Designing an antibody Fv against a bacterial XRE family transcriptional regulator

The binder covers a mostly helical surface near the N-terminus of the target, a bacterial XRE family transcriptional regulator. The patch takes in the opening helices, a short loop between them, and a pair of aromatic residues from a later helix. Lysines and arginines are plentiful there, mixed with polar and nonpolar side chains.

Target sequence: MKLKELRKARKLTRVQLSKAIGVPERTITRWENGETDMMLQTAIKLAKYFDVTLDEFVEGEKWRKNISILIM

Starting Fv: VH: QVQLVQSGAEVKKPGASVKVSCKASGYTSDDDDVEWVRQAPRQGLEWMGEIDLDSGTTRLNQKFKDRVTMTRDTSTSTVYMELSSLRSEDTAVYYCARDSKETPMHYWGQGTLVTVSS VL: DIVMTQTPLSLSVTPGQPASISCRSSQSVLFGKTLERLYWYLHKPGQPPQLLIYEGSKRASGVPDRFSGSGSGTDFTLKISRVEAEDVGVYYCMQLRNYPYTFGGGTKVEIK

The two are predicted to dock like this:
Amino acid sequence: MKLKELRKARKLTRVQLSKAIGVPERTITRWENGETDMMLQTAIKLAKYFDVTLDEFVEGEKWRKNISILIM
Amino acid sequence: QVQLVQSGAEVKKPGASVKVSCKASGYTSDDDDVEWVRQAPRQGLEWMGEIDLDSGTTRLNQKFKDRVTMTRDTSTSTVYMELSSLRSEDTAVYYCARDSKETPMHYWGQGTLVTVSS
Amino acid sequence: DIVMTQTPLSLSVTPGQPASISCRSSQSVLFGKTLERLYWYLHKPGQPPQLLIYEGSKRASGVPDRFSGSGSGTDFTLKISRVEAEDVGVYYCMQLRNYPYTFGGGTKVEIK
């Protein structure tokens, strides 16, 4: 799932998500726009926060690629 | 300064359709969603659905999903809500709302009265 | 659907006196550990709804400090410490926890 779709499905602003996960708002924007990759530990945090499995979270081709890069 | 300006009042007959517009002014590219909310006379507020300005994806209240269509025109910063197969109980004021940076549904249009009468 | 129940249905308040409005949800509106998906609006005659309180307890920009929100989970309260003539209208709570988003039935506040 794309991070932006998960965030918007809960009607969360980027500020709200930033506070909840402990990352700068601009980092969330960069993740949503595909500008930077996220680390596996961050992806696990987000999956828990949105109450989805890690597999559901990374099921988009974009998220799978990002997770693979960070694992390597 | 963000302003949301809606189209003018409309009078319709049962079975017709209405298309209400909502144009943002004084606003830049930070907006994600537009919500539509209505209020019938002497009734409470009712959420109808939302459209994502970036993707055009909609989420609709199941009560309306077969009768409501939401679209956007990003070149004019305008969203549209079309309600078809109108009934007298669809007489209401229809509002659009948008998020501020920190709070959902902070900015509201002035409302559009739609009257459905035979 | 999450049902939002407001009490009372109406209040008639002497100017300068406090008012308290209750909102109860049929399910918790808490998202994650701390984010209450509960919002309060004032709908004055002839105007669009105005956001007063977001996330259960935070005042929106420009909202006077006589308005306060409290509560968690399923029970929320809006308080007006001293009601003024400009506070007349119908107050609504709203949840953004689950689709469809739902409002309470409203509480009409009038001046005696």
């Amino acid at each position: 799932m794309k991070l932006k779709e998960l965030r918007k499905a809960r009607k969360l602003t980027r500020v709200q998500l930033s506070k909840a996960i402990g990352v700068p708002e601009r980092t969330i924007t960069r993740w949503e726009n595909g500008e930077t990759d996220m680390m596996l530990q961050t992806a696990i945090k987000l999956a828990k926060y949105f109450d989805v499995t890690l597999d559901e979270f990374v099921e988009g081709e974009k998220w799978r690629k990002n997770i693979s890069i960070l694992i390597m | 300064q963000v302003q949301l300006v809606q189209s003018g009042a409309e009078v319709k007959k049962p079975g017709a359709s209405v298309k209400v517009s909502c144009k943002a002014s004084g606003y830049t590219s930070d907006d994600d969603d537009v919500e539509w909310v209505r209020q019938a006379p002497r009734q409470g507020l009712e959420w109808m659905g939302e459209i994502d300005l970036d993707s055009g994806t909609t989420r609709l209240n199941q009560k309306f999903k077969d009768r409501v269509t939401m679209t956007r025109d990003t070149s004019t910063s305008t969203v549209y809500m079309e309600l078809s197969s109108l009934r007298s109980e669809d007489t209401a004021v229809y509002y659009c709302a948008r998020d501020s940076k920190e709070t959902p549904m902070h900015y509201w249009g002035q409302g559009t009265l739609v009257t459905v009468s035979s | 659907d999450i049902v939002m129940t407001q009490t009372p249905l109406s209040l008639s308040v002497t100017p300068g006196q406090p008012a308290s409005i209750s909102c109860r949800s049929s399910q918790s509106v808490l998202f994650g550990k701390t984010l209450e998906r509960l919002y309060w609006y004032l709908h004055k005659p002839g105007q669009p709804p105005q956001l007063l309180i977001y996330e259960g307890s935070k005042r929106a920009s420009g909202v006077p400090d006589r308005f306060s929100g409290s509560g968690s989970g399923t029970d929320f309260t809006l308080k007006i410490s001293r009601v003024e003539a400009e506070d007349v209208g119908v107050y609504y709570c709203m949840q953004l926890r689950n689709y469809p988003y739902t409002f309470g039935g409203g509480t009409k506040v009038e001046i005696k």

Binder residues are marked VH or VL and numbered sequentially along each chain, not by an antibody scheme. Every structure and outcome here comes from prediction, and none from measurement. Each trial is made on the running best and compared with it, beginning with the starting Fv, for which the prediction finds no reliable placement on the target.

Trial 1 makes the swap VH K101D in CDR-H3, and the variant is expected to bind about as well as the start. A long, positive side chain becomes a short, negative one, which might seem to suit a basic surface. Neither version docks convincingly, however, so there are no contacts to compare. The swap is not kept.

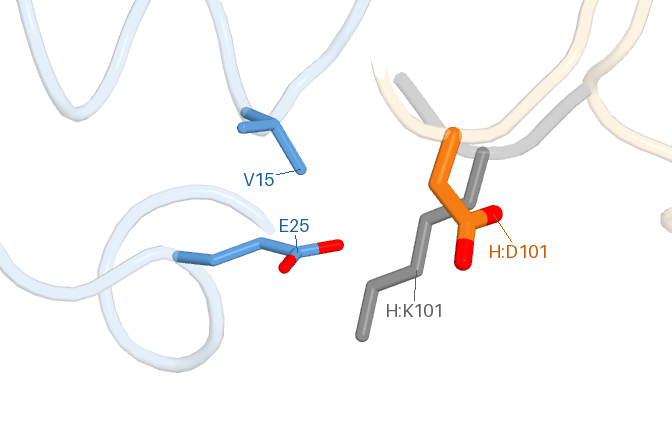
VH K101D with target V15 and E25, showing the old side chain in gray, the new one in orange and the target residues in blue. The close-ups each come from a single predicted structure, whose polar contacts are dashed; the description keeps to bonds found in a majority of the models.

Trial 2 combines VH R59H in CDR-H2, VH T103R and P104L in CDR-H3, and VL Y101Q in CDR-L3, and predicted binding stays much the same. The set moves a positive charge between loops, frees the backbone from a proline and removes a tyrosine ring. The Fv still has no settled position, and the separate effects of the swaps cannot be read. None is retained.

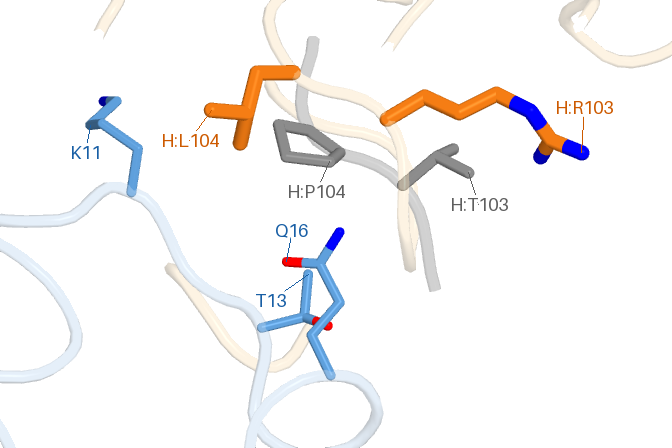
VH P104L and T103R with target K11, T13 and Q16.

Trial 3 tries VH T103E in CDR-H3, giving what is expected to be a weaker binder. A small, branched, neutral residue gives way to a longer acid. With no trustworthy pose before or after, contacts cannot explain the loss, and the start remains the running best.

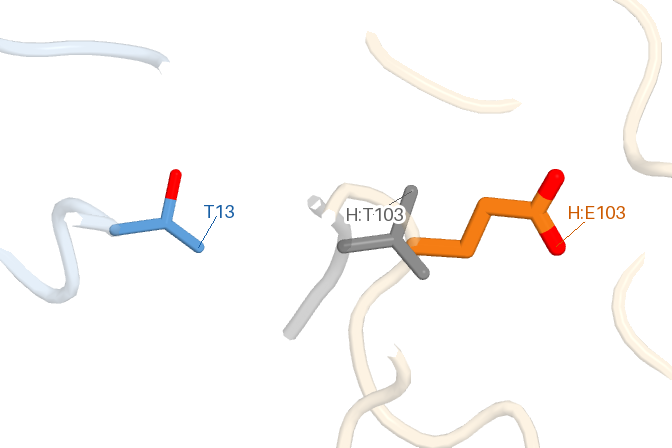
VH T103E with target T13.

Trial 4 introduces VL R37Y in CDR-L1, with little change in expected binding. The tyrosine is modelled against target R10 and K11, hydrogen bonding to the backbone of R10, whereas the starting arginine could not be placed with confidence. A ring can lie along the carbon stems of such basic side chains, but here that brings no overall advantage, and the arginine stays.

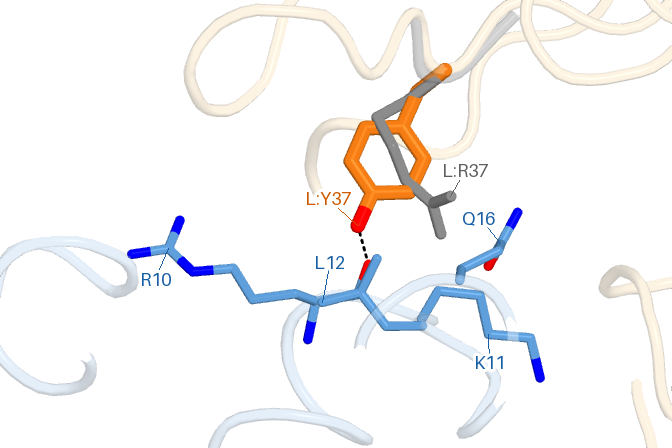
VL R37Y with target R10, K11, L12 and Q16.

Trial 5 joins VH D33E in CDR-H1 to VH S100T, E102S and M105Y in CDR-H3, and the result is expected to be neither a stronger nor a weaker binder. One acid is lengthened, another is removed, and CDR-H3 gains bulk. The docking remains too uncertain to interpret, and the whole set is dropped.

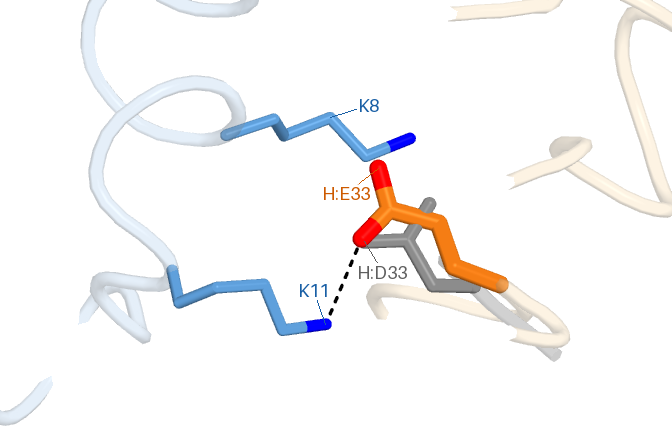
VH D33E with target K8 and K11.

Trial 6, VH K101S in CDR-H3, is expected to yield a weaker binder. Neither residue has dependable contacts to account for this. Loss of the positive charge is not a sufficient explanation either, because aspartate at the same position made no real difference in trial 1. The running best is still the start.

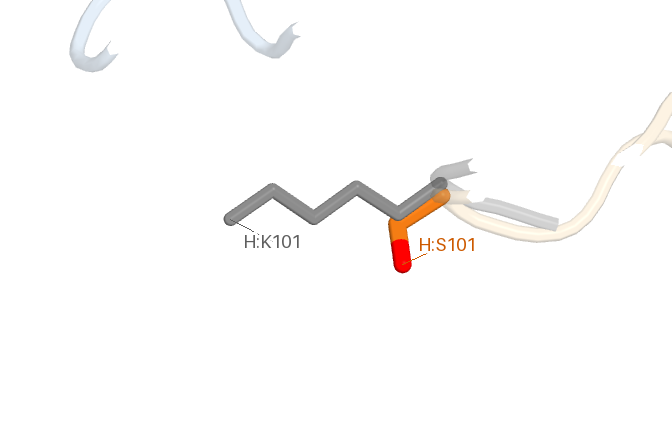
VH K101S, with the old binder laid onto the new pose and no target residue near enough to draw.

Trial 7 makes the swap VL R97Y in CDR-L3, and this design is expected to be a far stronger binder. Where the arginine version had no clear docking, the tyrosine now rests against target R10 and is linked to it by a backbone hydrogen bond. A plausible reading is that arginine brought a positive charge too close to target R10, and that a neutral residue lets the loop settle there. The variant becomes the running best.

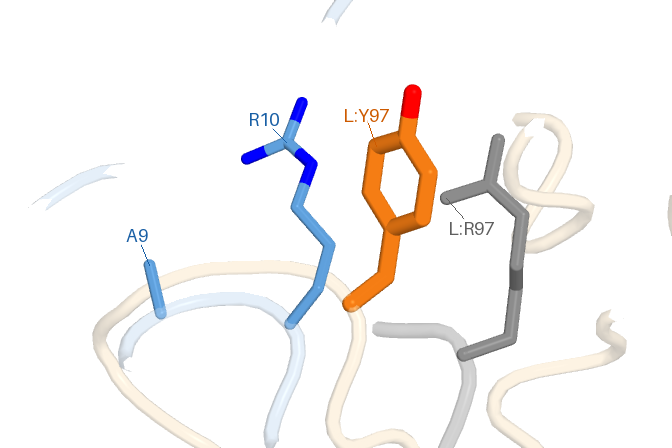
VL R97Y with target A9 and R10.

Trial 8 adds VL L35F in CDR-L1, and a stronger binder is expected. The leucine only grazes target L12 and Q16, while the phenylalanine sits against both and reaches target A20. The larger, flat side chain probably fills space that leucine leaves open, covering nonpolar surface where the target's loop meets the next helix. This swap is carried forward along with VL R97Y.

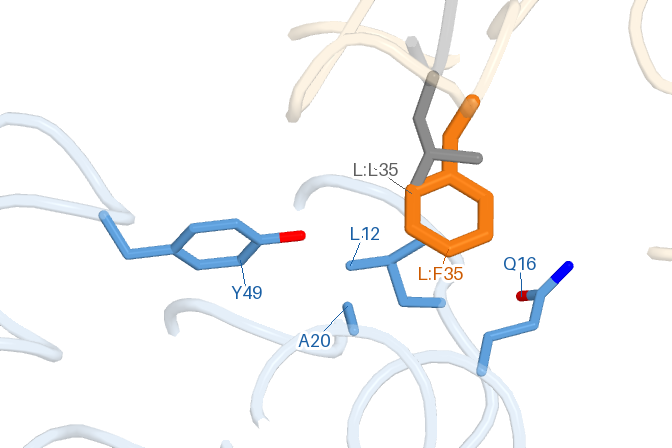
VL L35F with target L12, Q16, A20 and Y49.

Trial 9 tests VH H106A in CDR-H3, which leaves predicted binding about level. Neither histidine nor alanine keeps in touch with the target, consistent with the small effect. Elsewhere, VH R59 gains a salt bridge to target E5, without a net benefit. The histidine is kept.

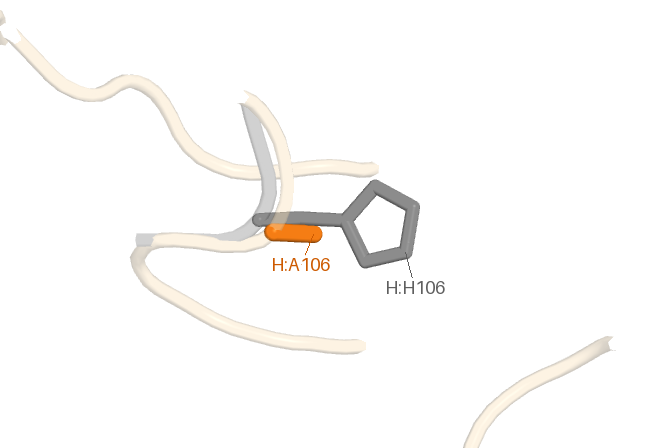
VH H106A, with no target residue close enough to show.

Trial 10 makes the swap VL R37Q in CDR-L1 and is expected to produce a weaker binder. Glutamine preserves the arginine's hydrogen bond to the backbone of target R10, so the visible differences lie elsewhere. VH D99 loses its salt bridge to target K11, VH D31 comes away from target K8, and VL Y97 loses its backbone hydrogen bond with target R10. Meanwhile, VH K101 and E102 gain backbone hydrogen bonds with target T13 and Q16, respectively.

The Fv seems to shift, trading useful contacts for less useful ones. Since tyrosine was tolerated here in trial 4, though on a different background, the bulk of this side chain may matter more than its charge. The running best keeps VL R37.

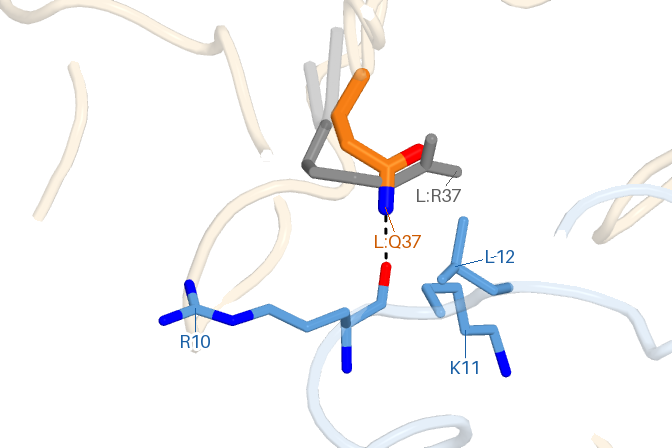
VL R37Q with target R10, K11 and L12.

Trial 11 tries VH D30Q in CDR-H1, and the variant is expected to be a comparable binder. The aspartate lies against target R14 and forms a salt bridge with it, but also sits near the negative target E25. Glutamine only brushes those residues. An attraction and a repulsion disappear together and may roughly cancel. The swap is not adopted.

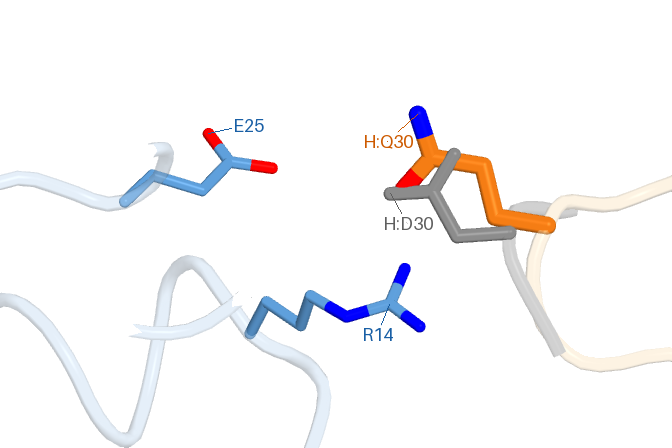
VH D30Q with target R14 and E25.

Trial 12 brings together VH D33W in CDR-H1, VH P104S in CDR-H3, VL F31Y in CDR-L1 and VL E55L in CDR-L2, and the outcome is expected to be a far weaker binder. In the running best, VH D33 forms salt bridges with target K8 and K11, and VH P104 leans on target K11. VL F31 nestles among target R10, L12, Y49 and F50, while VL E55 hydrogen bonds to target Q16.

After the swaps, the Fv can no longer be placed reliably. Replacing an acid between lysines with a bulky tryptophan is an obvious suspect, but every swap alters an existing contact, so none can be singled out. All are discarded.

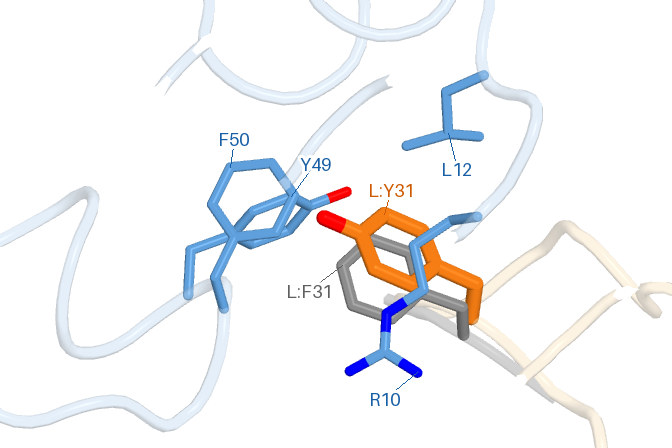
VL F31Y with target R10, L12, Y49 and F50, the variant laid onto the earlier design's pose.

Trial 13 puts VL G32I into CDR-L1, and the prediction is for a weaker binder. Glycine hardly reaches target Y49, whereas isoleucine presses against target A20 and Y49, and the salt bridge from VH R59 to target E5 appears again. These added contacts do not explain the decline. Perhaps the loop needs a backbone shape that glycine adopts easily, or the branched side chain crowds its neighbors. Glycine stays.

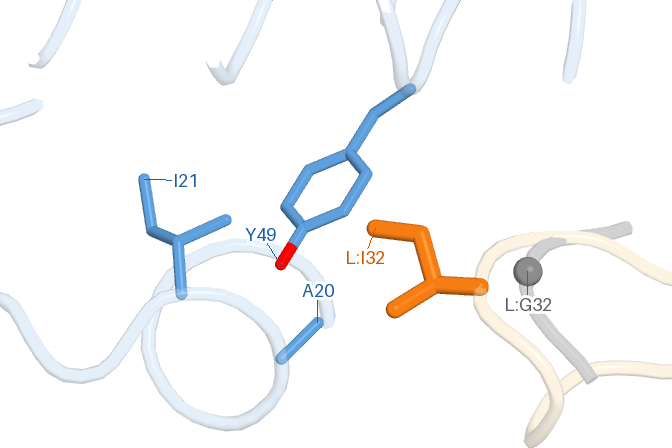
VL G32I with target A20, I21 and Y49.

Trial 14 makes the swap VL Y97L in CDR-L3, and expected binding hardly moves. Leucine gives up the tyrosine's packing and backbone hydrogen bond at target R10, making only glancing contact with target A9 and R10. That this costs so little suggests the gain in trial 7 owed more to removing arginine than to adding an aromatic ring. The running best retains the tyrosine.

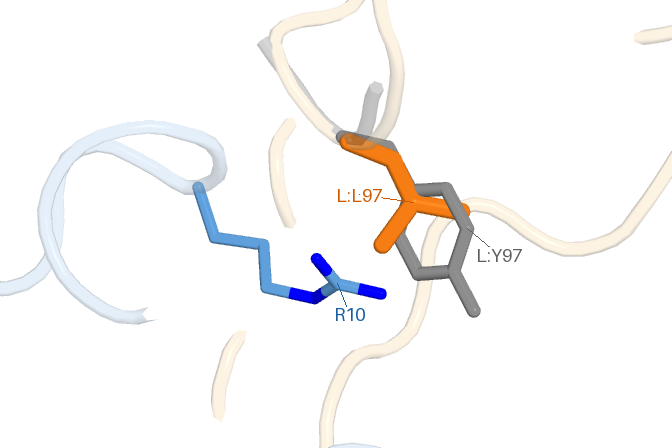
VL Y97L with target R10.

Trial 15 tests VL Y101F in CDR-L3, a design expected to be a weaker binder. The tyrosine hydrogen bonds to the backbone of target K8 and A9 and lies against target K11. Phenylalanine packs against target A9 and K11 but has no hydroxyl, and the hydrogen bonds vanish. That hydroxyl likely fastens the loop to the end of the target's first helix, where backbone carbonyls tend to be free to accept a bond. A new salt bridge between VH R59 and target E5 does not make up the difference, and the swap is dropped.

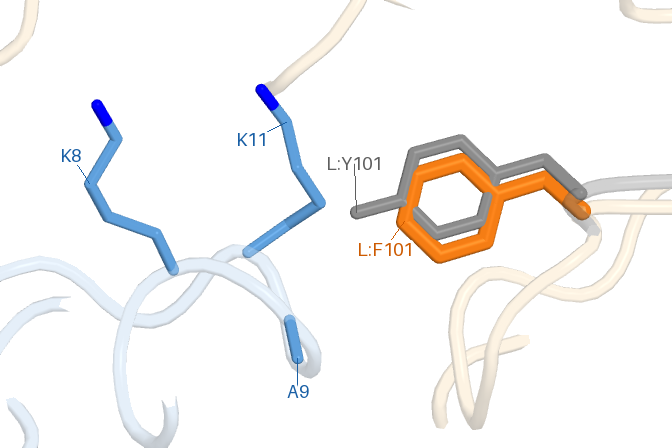
VL Y101F with target K8, A9 and K11.

Trial 16 combines VH D31S in CDR-H1, VL G32A in CDR-L1, VL E55G in CDR-L2 and VL Y101N in CDR-L3, and a much weaker binder is expected. Beforehand, VH D31 pairs with the charge of target R7 and rests on target K8, VL G32 skims target Y49, and VL E55 hydrogen bonds to target Q16. VL Y101 holds the backbone of target K8 and A9 and flanks target K11.

The variant has no credible pose. Shortening several polar side chains at once probably removes too much support. Trial 15 makes the loss of VL Y101 a likely contributor, although its share is unknown. The running best is unchanged.

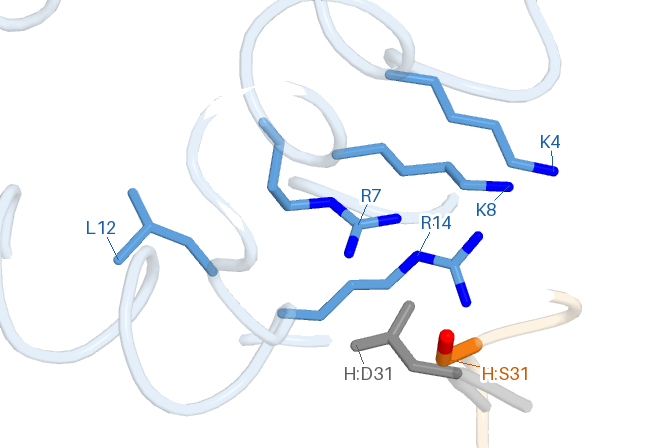
VH D31S with target K4, R7, K8, L12 and R14.

Trial 17 combines VH V34I in CDR-H1, VH S55D in CDR-H2, VH K101D in CDR-H3 and VL L96F in CDR-L3, and the design is expected to be a stronger binder. VH position 34 has no lasting target contact with either residue. VH D55 just reaches target K4, where the serine had no regular partner, and VH position 101 grazes target T13 before and after. VL F96 lies against target K11, as the leucine did. Elsewhere, VH R59 gains its salt bridge to target E5, and VH E102 settles against target Q16.

A more negative binder may better complement this basic patch, and the ring may enclose target K11 more snugly. No single swap can take the credit, though. VH K101D alone made little difference on the starting Fv, and the VH R59 bridge has also appeared in variants that did not improve. All four swaps enter the running best.

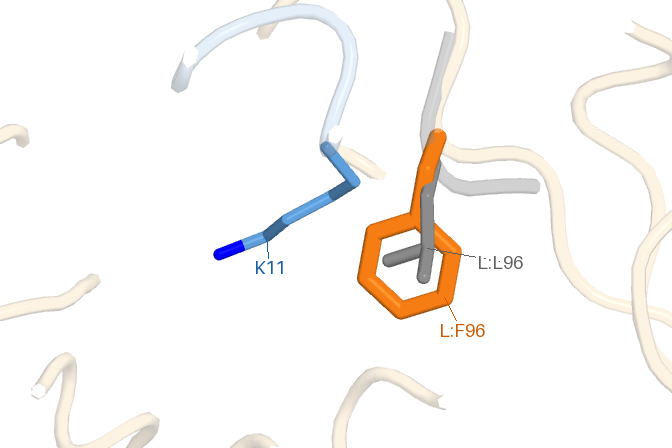
VL L96F with target K11.

Trial 18 makes the swap VL F31R in CDR-L1, and the variant is expected to be a far weaker binder. The phenylalanine fits among target R10, L12, Y49 and F50, and with arginine in its place the Fv loses any dependable docking. The likely reason is that a flexible, charged side chain cannot stand in for a ring on this largely nonpolar spot, especially beside the positive target R10. The phenylalanine stays.

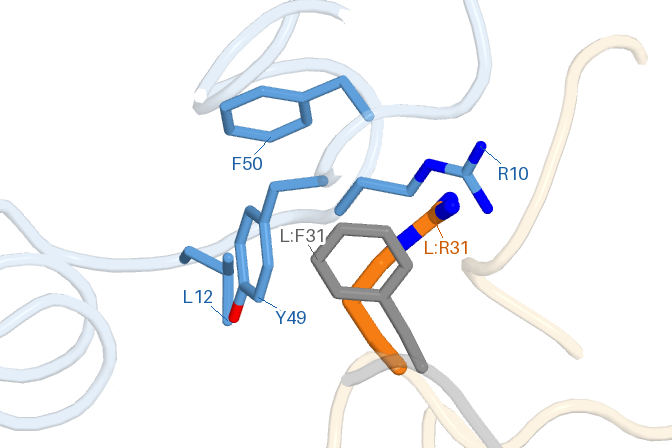
VL F31R with target R10, L12, Y49 and F50, the variant laid onto the earlier design's pose.

The best design overall is that of trial 17, carrying VH V34I, S55D and K101D together with VL L35F, L96F and R97Y. It is expected to be a far stronger binder than the start, although its modelled interface is only moderately confident.

Final Fv: VH: QVQLVQSGAEVKKPGASVKVSCKASGYTSDDDDIEWVRQAPRQGLEWMGEIDLDDGTTRLNQKFKDRVTMTRDTSTSTVYMELSSLRSEDTAVYYCARDSDETPMHYWGQGTLVTVSS VL: DIVMTQTPLSLSVTPGQPASISCRSSQSVLFGKTFERLYWYLHKPGQPPQLLIYEGSKRASGVPDRFSGSGSGTDFTLKISRVEAEDVGVYYCMQFYNYPYTFGGGTKVEIK

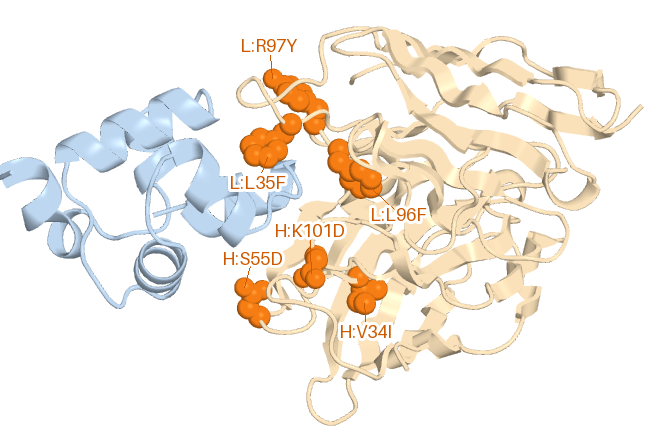
The whole final complex, with the target in pale blue, the binder in pale orange and the side chains that differ from the start as orange spheres.

The predictions favor a binder that meets this target's basic residues with well-placed acids. Target K11 is central: VH D33, E35, E50 and D99 pair with its charge, while VH P104, VL F96 and VL Y101 pack around it. VH D33 and D52 engage target K8, and VH D31 engages target R7. Most of these acids were never changed alone, so their importance is inferred from the modelled structure. The acid at VH position 30, near both target R14 and E25, appears dispensable.

On VL, the predictions favor phenylalanine at positions 31 and 35 to cover the patch formed by target L12, A20, Y49 and F50, with glycine kept at position 32. They also favor tyrosine at position 101, whose hydroxyl can reach the target backbone, arginine over glutamine at position 37, and an uncharged residue such as tyrosine or leucine at position 97.

The choices to avoid are arginine at VL position 31 or 97 beside target R10, a bulky branched residue at VL position 32, and stripping out several established polar contacts together. Neither extra contacts nor extra negative charge improves predicted binding automatically: each side chain has to suit the part of the target it faces.